A nanobody against a bacterial PHA synthase: a walk through its interface

The target is a bacterial protein annotated as a polyhydroxyalkanoic acid (PHA) synthase, and the chain used here may be only one domain of it. PHA synthases build the polyesters that many bacteria store as carbon reserves.

Target sequence: MHIQVPYKHSKDKLDAYNKTKSIITSDYFNQWDVEVEIECAEEHPRIIVQGSGFRLQVNFEETSCEAYLELGLKYKLFQGIIEKKITNELSRKL

The binder is a nanobody, a single antibody domain that usually grips its target with three loops, CDR1, CDR2 and CDR3. Its residues are numbered straight along the chain shown, not by an antibody scheme.

Starting nanobody: QVQLQESGGGLVQAGGSLRLSCAASGSISSLRLFGWYRQAPGKQRELVAVIFNGIAQYADSVKGRFTISRDNAKNTVYLQMDSLRPEDTAVYYCNAASGRLSPEDYWGQGTQVTVSS

A model of the two together, with the target as the first chain:
Amino acid sequence: MHIQVPYKHSKDKLDAYNKTKSIITSDYFNQWDVEVEIECAEEHPRIIVQGSGFRLQVNFEETSCEAYLELGLKYKLFQGIIEKKITNELSRKL
Amino acid sequence: QVQLQESGGGLVQAGGSLRLSCAASGSISSLRLFGWYRQAPGKQRELVAVIFNGIAQYADSVKGRFTISRDNAKNTVYLQMDSLRPEDTAVYYCNAASGRLSPEDYWGQGTQVTVSS
């Protein structure tokens, strides 16, 4: 699943990356009792979140944030809810 | 170690109802994601209903007819199945998982649901 979010409040892709990095933390997922591994690569910039049964990759392009979500079977029925939450959170902040 | 035990399956006429139960025991404190799957003869196992942190979601084929719920005090997950159809005939499996990275995915042995016309 692919989500595109144009920037509204970010100067550039690095600014958007830094804002997203401050939100997408292990503590954020711990509030749902969900454990993740987070990879932040400023040189792209890109953030990858890997949990049991899902993977979220967020690429920060020149004018938009490009999020790619992979869901395993146990989370598949939540796809619509997750997509809406990601879109709303990123649109509000970036 | 987690044990899941399903019950409540059986034979029912179309339009009838059944309530499946899945009792969880053992080291269950980390379990957060509970689901019901079903597998009809010659078909792949499919996810029917899931509940996570009180939020329930359903396959389109059962929306409005099936309800998943959890009783935390009894450590039991239910599937209320109403307006049953012959195509609901399958073995129904309970599944439970944690949100941890290590694989903690548990399955019951299954309970047969048969819906006659």
């Amino acid at each position: 699943m692919h989500i595109q979010v144009p920037y509204k409040h970010s100067k550039d892709k690095l600014d958007a990356y830094n804002k997203t990095k401050s939100i997408i933390t292990s503590d954020y997922f711990n509030q749902w009792d969900v454990e993740v591994e987070i990879e932040c690569a400023e040189e792209h910039p890109r953030i990858i979140v890997q949990g049991s049964g899902f993977r979220l990759q967020v690429n920060f392009e020149e004018t938009s944030c490009e999020a790619y979500l992979e869901l395993g079977l146990k989370y598949k029925l939540f796809q619509g809810i997750i997509e809406k939450k990601i879109t709303n959170e990123l649109s509000r902040k970036l | 170690q987690v044990q899941l035990q399903e019950s409540g399956g059986g034979l029912v006429q179309a339009g009838g109802s059944l309530r499946l139960s899945c009792a969880a025991s053992g080291s269950i404190s980390s379990l957060r994601l509970f689901g019901w799957y079903r597998q009809a003869p010659g078909k792949q196992r499919e996810l029917v209903a899931v509940i996570f942190n009180g939020i329930a979601q359903y396959a389109d084929s059962v929306k409005g007819r099936f309800t998943i719920s959890r009783d935390n005090a009894k450590n039991t997950v239910y599937l209320q199945m109403d307006s049953l159809r012959p195509e609901d005939t399958a073995v129904y499996y309970c599944n439970a998982a944690s949100g941890r990275l290590s694989p903690e995915d548990y399955w019951g042995q299954g309970t047969q649901v048969t819906v006659s016309s």

The site on the target combines three kinds of surface. One stretch, D33 to E37, is rich in acids and lies beside Q50, G51 and S52. A second, L73 to F78, mixes nonpolar residues with the lysines K74 and K76. N30, W32 and I81 complete the patch.

In the starting nanobody, CDR1 placed R32 against D33, as a salt bridge, and L33 against K74 and Y75. CDR2 covered the nonpolar part: V50, F52, I55 and Q57 all met F78. In CDR3, the backbones of G99 and L101 H-bonded to E35. Every structure here was modelled, and wherever the text speaks of better or worse binding, it reports a computed prediction and not a laboratory measurement.

Each variant below was compared with the parent, meaning the best design up to that point.

1. The first variant carried three mutations, L33Y, G99L and L101I. In the parent, L33 lay on K74 and Y75, G99 paired backbone to backbone with E35, and L101 covered E35, V36, E37 and G51. The variant was predicted to bind about as well as the parent, which was kept. Y33 now H-bonded to the backbone of K74, and L99 reached K74 and Y75, but the listed H-bonds from G99 and L101 to E35 were gone. New contacts may simply have offset lost ones.

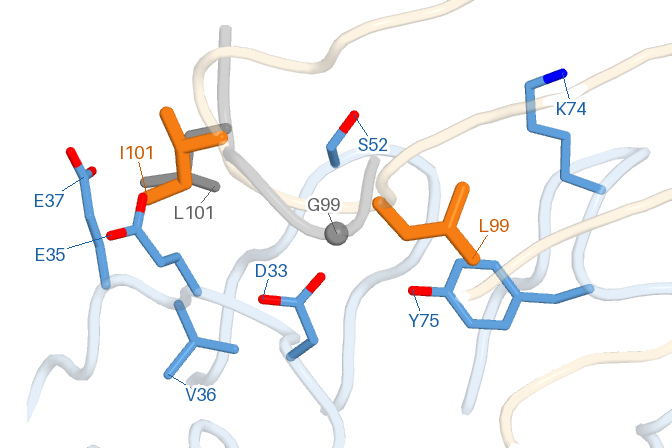
L101I and G99L in close-up, with the old side chains gray, the new ones orange and target residues including E35, V36, K74 and Y75 blue. In every panel, a dashed line is a polar contact in that particular model; the text goes by what most predictions agree on, which may be fewer bonds.

2. V50K changed a CDR2 residue that rested on L77 and F78. With V50K in place, the target was expected to be engaged as well as by the parent, so the parent stayed. K50 still lay against F78 and H-bonded to the backbone of K74, though its contact with L77 was lost. Lysine's long nonpolar stretch probably let it replace valine here despite the added charge.

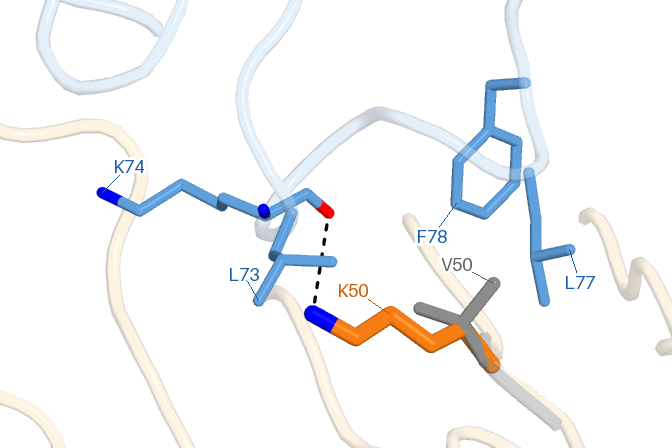
V50K in close-up, with target residues L73, K74, L77 and F78.

3. The next variant combined I55E in CDR2 with A97L and S98E in CDR3. I55 sat on F78, while A97 and S98 only grazed K74. The I55E/A97L/S98E variant was a drop, predicted to bind far worse. The model gave no dependable placement, so there are no new contacts to read. An acid at 55, facing nonpolar F78, is a plausible contributor, but the three mutations cannot be separated.

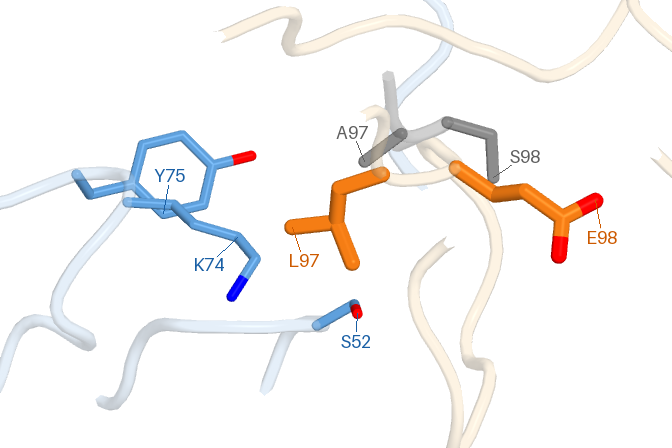
A97L and S98E in close-up, with target residues S52, K74 and Y75.

4. Y58M, S98Q and L101E came together. Y58 made slight contact with L77 and S98 with K74, while L101 held E35 by a backbone H-bond and covered V36, E37 and G51. The variant was predicted to bind far worse than the parent and was dropped. E101 shifted to S52 and left the E35 to E37 stretch. Repulsion between the new acid and the acids of that stretch is a likely reason, though the other two mutations may have contributed.

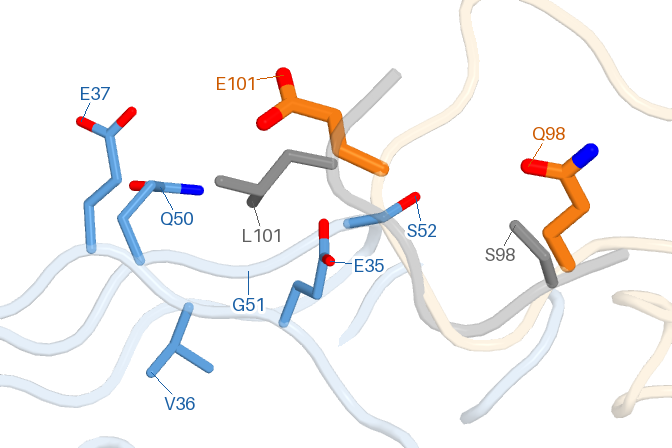
L101E and S98Q in close-up, with target residues E35, V36, E37, Q50, G51 and S52.

5. This variant joined F52L, N53L and A97D. F52 bridged V34 and F78, N53 lightly met W32, and A97 lightly met K74. With these three in place, the target was expected to be engaged worse than by the parent, which was retained. D97 did form a salt bridge with K74, but L52 kept only F78 and lost V34. Leucine's smaller, non-aromatic side chain may have covered the site less well, though no mutation was tested alone.

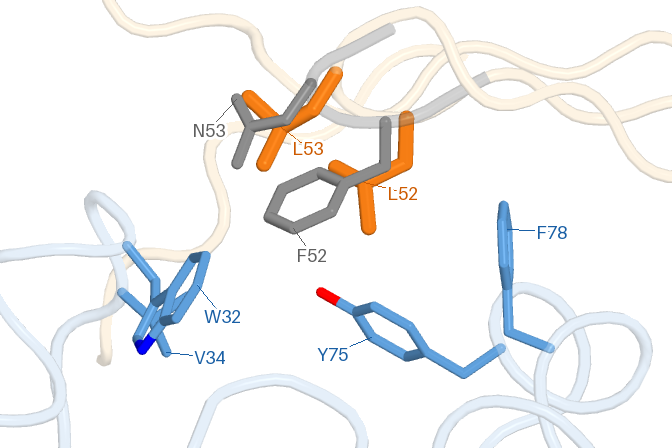
F52L and N53L in close-up, with target residues W32, V34, Y75 and F78.

6. I51F was a single mutation in CDR2, where I51 had only marginal contact with F78. The I51F variant brought no gain and no loss by prediction, and the parent was kept. F51 made no steady contact with the target, while N53, S98 and R100 picked up polar contacts nearby. The likeliest reading is that this side chain points away from the interface and so matters little to it.

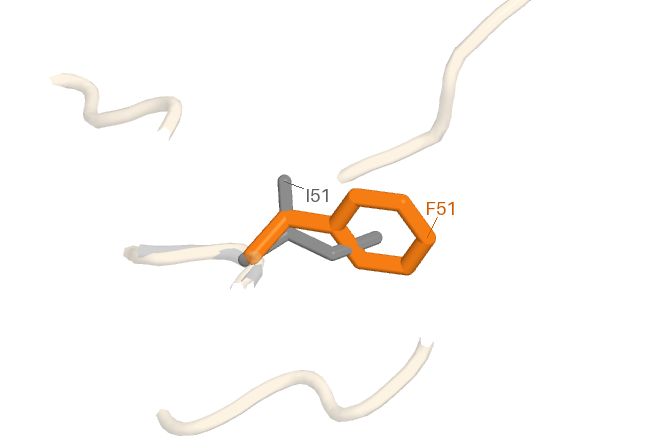
I51F in close-up, with no target residue near enough to be drawn.

7. L33E and F52V were made together, replacing the leucine on K74 and Y75 and the phenylalanine on V34 and F78. The variant was predicted to bind far worse than the parent and was set aside. E33 gained a salt bridge with K74 and an H-bond to Y75, yet V52 no longer reached V34, and G99 lost its backbone H-bond with E35. The smaller V52 probably covered less nonpolar surface, and the new salt bridge did not make up the difference.

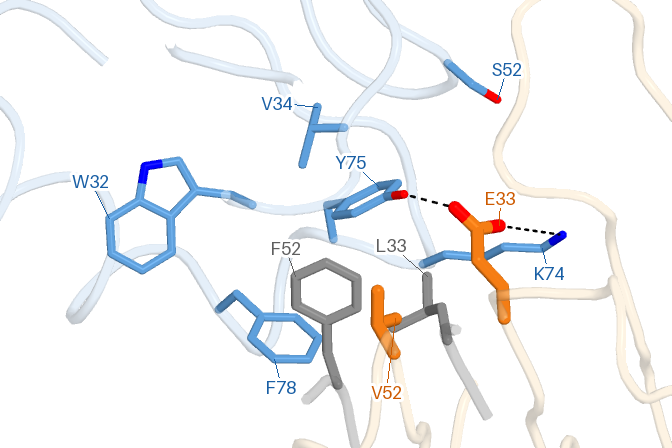
L33E and F52V in close-up, with target residues including W32, V34, K74, Y75 and F78.

8. L33I was tested alone, at the CDR1 position resting on K74 and Y75. With L33I in place, the target was predicted to be engaged better than by the parent, and this variant became the new parent. I33 touched the same two residues. Around it, F52 also reached Y75, the backbone of S98 H-bonded to K74, and R100 lay against E35. Isoleucine is as nonpolar as leucine but branched differently, which may have suited the neighbouring residues; the direct contacts alone do not explain the gain.

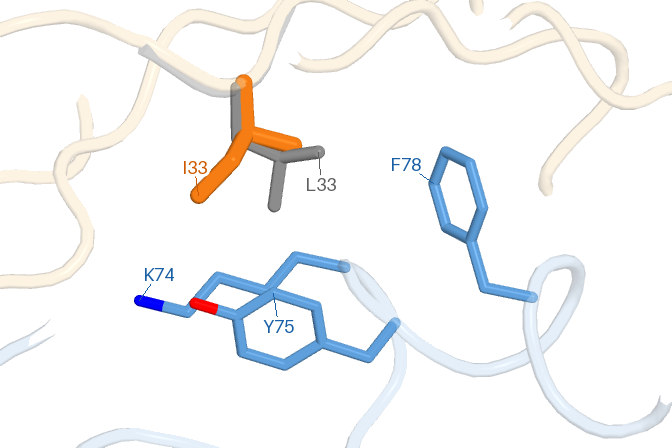
L33I in close-up, with target residues K74, Y75 and F78.

9. F34V, I55L and P103G followed. F34 and P103 had no steady contact with the target, while I55 sat on F78. The F34V/I55L/P103G variant was a keeper, predicted to bind better, and it became the parent. L55 still sat on F78, and G103 came close to S52. The clearest change was at R100, which now H-bonded to N30 and formed a salt bridge with D33. That added pairing of opposite charges may have helped, but which mutation brought it about is unknown.

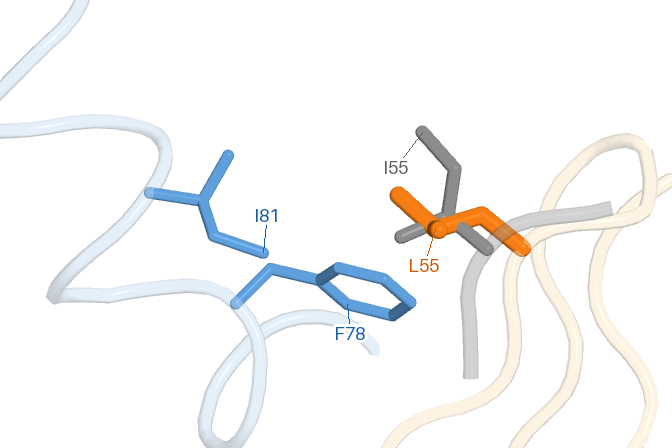
I55L in close-up, with target residues F78 and I81.

10. G99Y replaced the CDR3 glycine whose backbone paired with that of E35. The variant was predicted to bind far worse than the parent, which stayed. Y99 kept the backbone H-bond and added contacts with D33 and V34, but R32 lost its packing against D33, and F52 its contacts with V34 and Y75. The large ring probably crowded these neighbours. The smaller L99 had been tolerated in variant 1, alongside two other mutations.

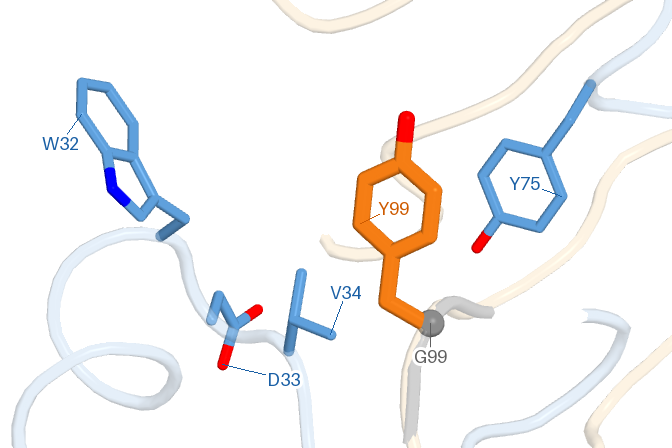
G99Y in close-up, with target residues W32, D33, V34 and Y75.

11. A59S, R100K and L101V were combined. A59 lightly met L77, R100 formed salt bridges with D33 and E35 and H-bonded to N30, and L101 covered E35, V36, E37 and G51. With these mutations in place, the target was expected to be engaged worse than by the parent, so they were not carried forward. K100 kept only the salt bridge with D33, and V101 touched only E35. The shorter valine probably covered less surface, but its share of the loss cannot be told from that of R100K.

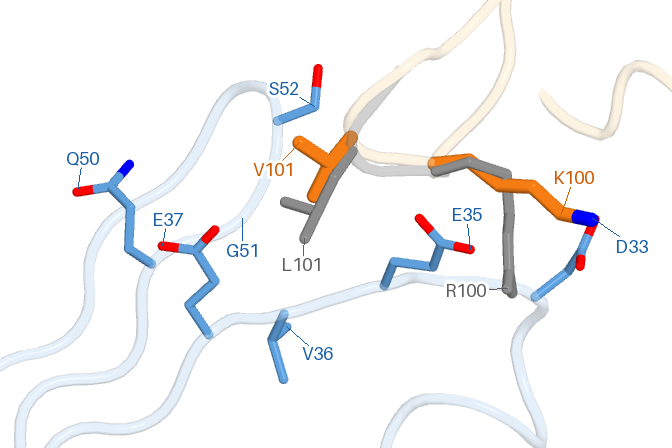
L101V and R100K in close-up, with target residues including D33, E35, V36, E37 and G51.

12. F52Y, Q57K and R100L came next. F52 lay across V34, Y75 and F78, Q57 across L77, F78 and I81, and R100 held D33 and E35. The F52Y/Q57K/R100L variant was a drop, predicted to bind far worse. Its placement was too uncertain to yield contacts. R100L removed a positive charge facing two acids, which may have contributed, but the mutations were not separated.

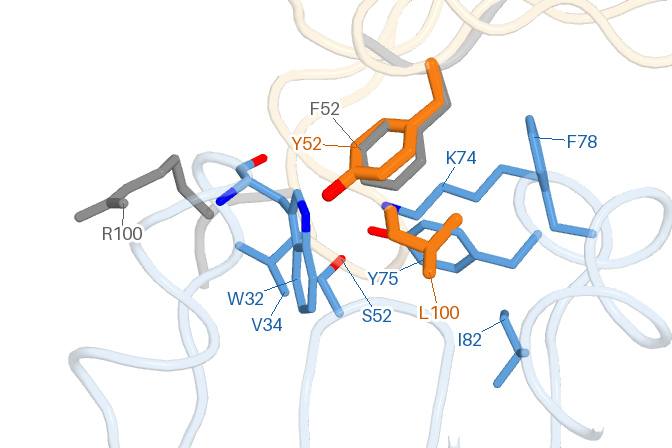
R100L and F52Y in close-up, the variant laid onto the earlier design's pose, with target residues including W32, V34, K74, Y75 and F78.

13. F52D was made alone, at the phenylalanine covering V34, Y75 and F78. The variant was predicted to bind far worse than the parent, which was kept. D52 touched only F78, and R32 lost its salt bridge with D33. A small, charged side chain is a poor substitute for an aromatic ring on nonpolar surface, and here no other mutation clouds the comparison.

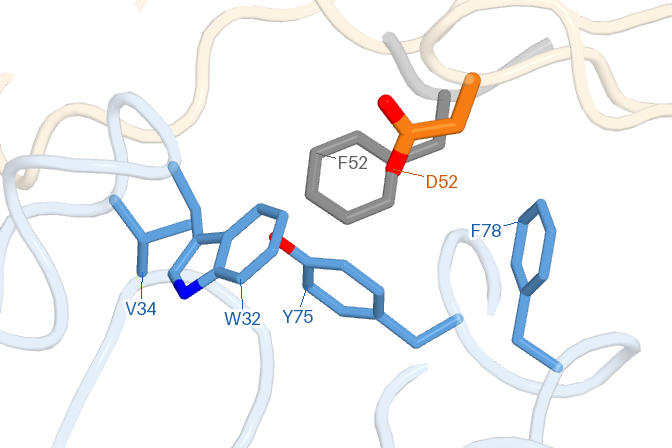
F52D in close-up, with target residues W32, V34, Y75 and F78.

14. F52Y returned with G99S and L101Y, again altering the aromatic contact with V34, Y75 and F78 and the two CDR3 residues at E35. With all three in place, the target was predicted to be engaged far worse than by the parent, and they were dropped. Y52 H-bonded to the backbone of W32 but lost V34 and Y75. S99 H-bonded to the backbone of D33, and Y101 added contacts with Q50. R100 lost its salt bridge with E35. The new contacts evidently did not compensate, and the contacts do not show which mutation did the harm.

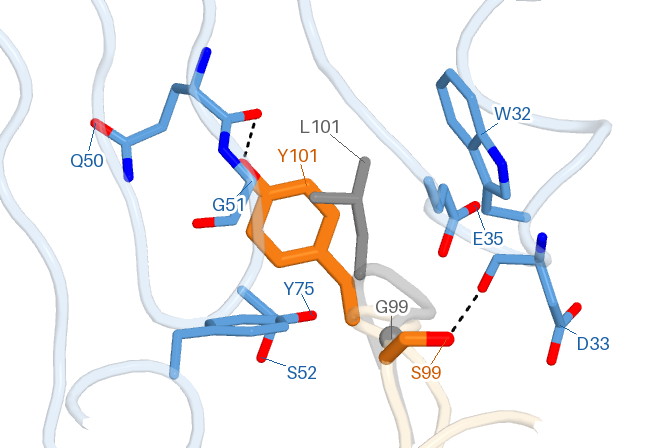
L101Y and G99S in close-up, with target residues including W32, D33, E35, Q50 and G51.

15. I33V, Q57W and G99E altered all three loops: I33 on K74 and Y75, Q57 on L77, F78 and I81, and G99 at the backbone of E35. The I33V/Q57W/G99E variant was a drop, predicted to bind far worse. No reliable placement emerged, so the contacts explain nothing here. E99 would have brought a negative charge close to the acids D33 and E35, a possible but untested cause.

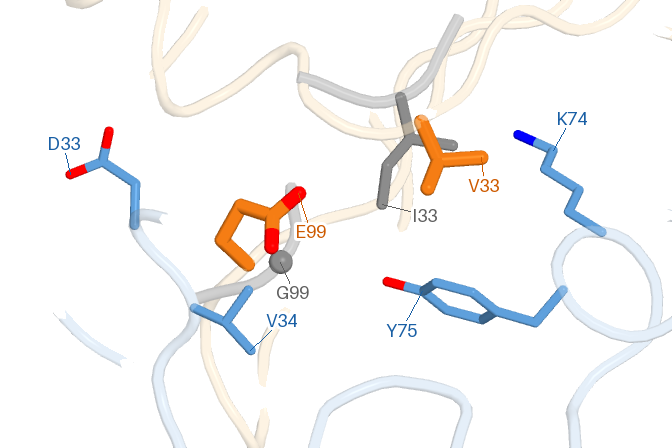
G99E and I33V in close-up, with target residues D33, V34, K74 and Y75.

16. V50K was tried again, now with D105E. V50 rested on L77 and F78, and D105 had no steady contact with the target. The variant was predicted to bind better than the parent and took its place. K50 kept both L77 and F78, L47 spread onto L73 and K76, and L55 reached I81, although R100 lost its H-bond to N30. The wider nonpolar contact may account for the gain. V50K alone had been neutral in the earlier parent, so credit cannot be assigned to either mutation.

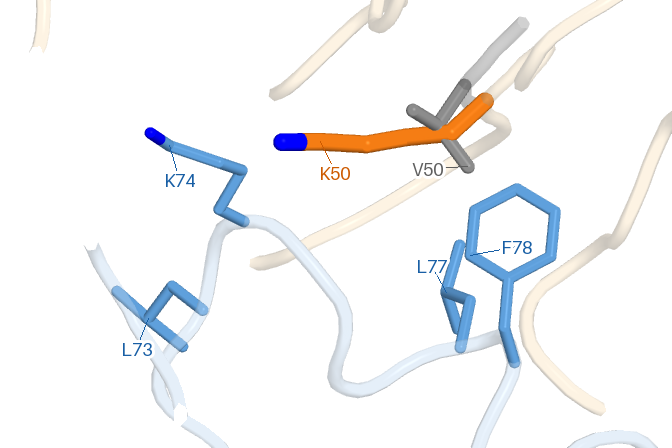
V50K in close-up, with target residues L73, K74, L77 and F78.

17. I33M and L55R were paired, replacing the isoleucine on K74 and Y75 and the leucine on F78 and I81. With both in place, the target was expected to be engaged far worse than by the parent, which was kept. M33 held the same two residues, but R55 only skimmed F78 and I81, and L47 lost L73 and K76. A charged arginine probably fits poorly against that nonpolar pair, although I33M may have played a part.

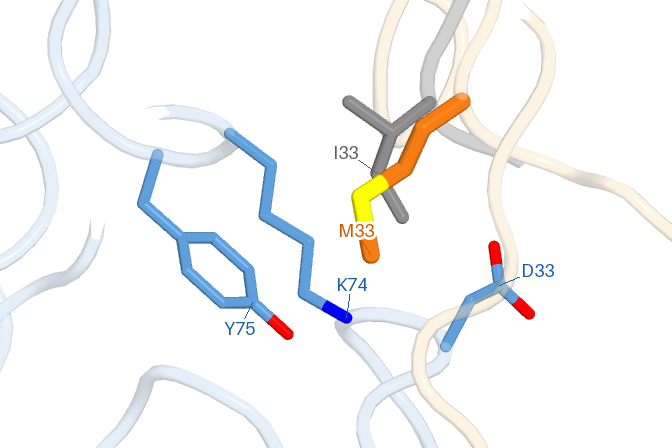
I33M in close-up, with target residues D33, K74 and Y75.

18. L55I reversed one earlier mutation on its own, at the leucine meeting F78 and I81. The L55I variant showed no gain and no loss by prediction, and the parent was kept. I55 touched the same two residues more lightly. Both side chains are nonpolar and equal in size, which probably explains why the exchange mattered so little.

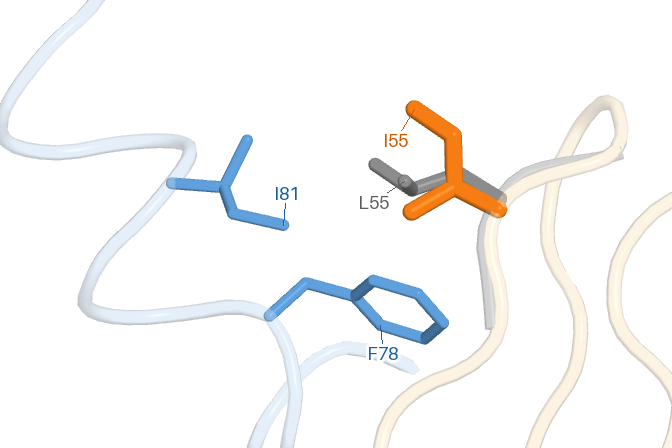
L55I in close-up, with target residues F78 and I81.

The best design was therefore variant 16, which carried L33I, F34V, V50K, I55L, P103G and D105E relative to the start. It was predicted to bind far better than the starting nanobody.

Final nanobody: QVQLQESGGGLVQAGGSLRLSCAASGSISSLRIVGWYRQAPGKQRELVAKIFNGLAQYADSVKGRFTISRDNAKNTVYLQMDSLRPEDTAVYYCNAASGRLSGEEYWGQGTQVTVSS

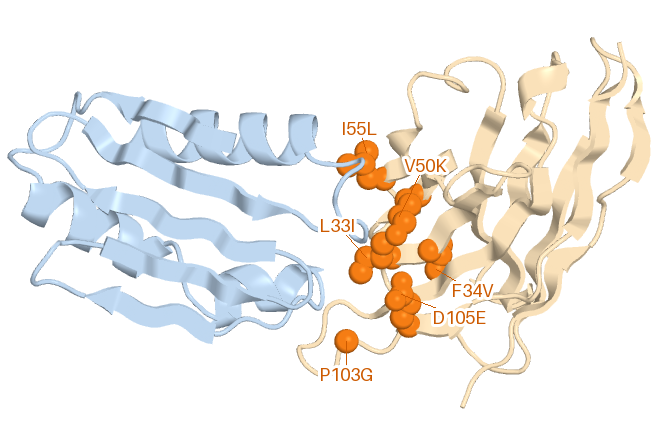
The whole final complex, with the target pale blue, the binder pale orange and the side chains that differ from the start shown as orange spheres.

What this target wants from a binder, as far as the predictions show, is a nonpolar CDR2 flanked by well-placed charge. Position 52 is the clearest case. They favor phenylalanine there, spread over V34, Y75 and F78: aspartate alone was far worse, and every variant with leucine, valine or tyrosine at 52 also lost, though always alongside other mutations. Position 55 favors a nonpolar side chain against F78 and I81. Leucine and isoleucine were nearly interchangeable, while both variants with a charge there fared far worse. Position 50 can be valine or lysine.

In CDR1, the predictions favor isoleucine at 33, against K74 and Y75. R32 was never mutated, but its salt bridge with D33 suits the acidic side of the site. In CDR3, R100 plays a similar part with D33 and E35, and both variants that replaced it did worse, again in company. Position 101 seems to want a medium-sized nonpolar residue over E35, V36 and E37, and an acid there is best avoided. At 99, glycine is the safe choice and tyrosine is not, though leucine once passed in combination.

Two cautions apply throughout. A new salt bridge or H-bond did not rescue variants that gave up nonpolar cover, and lessons drawn from combined mutations remain provisional until each is tested alone.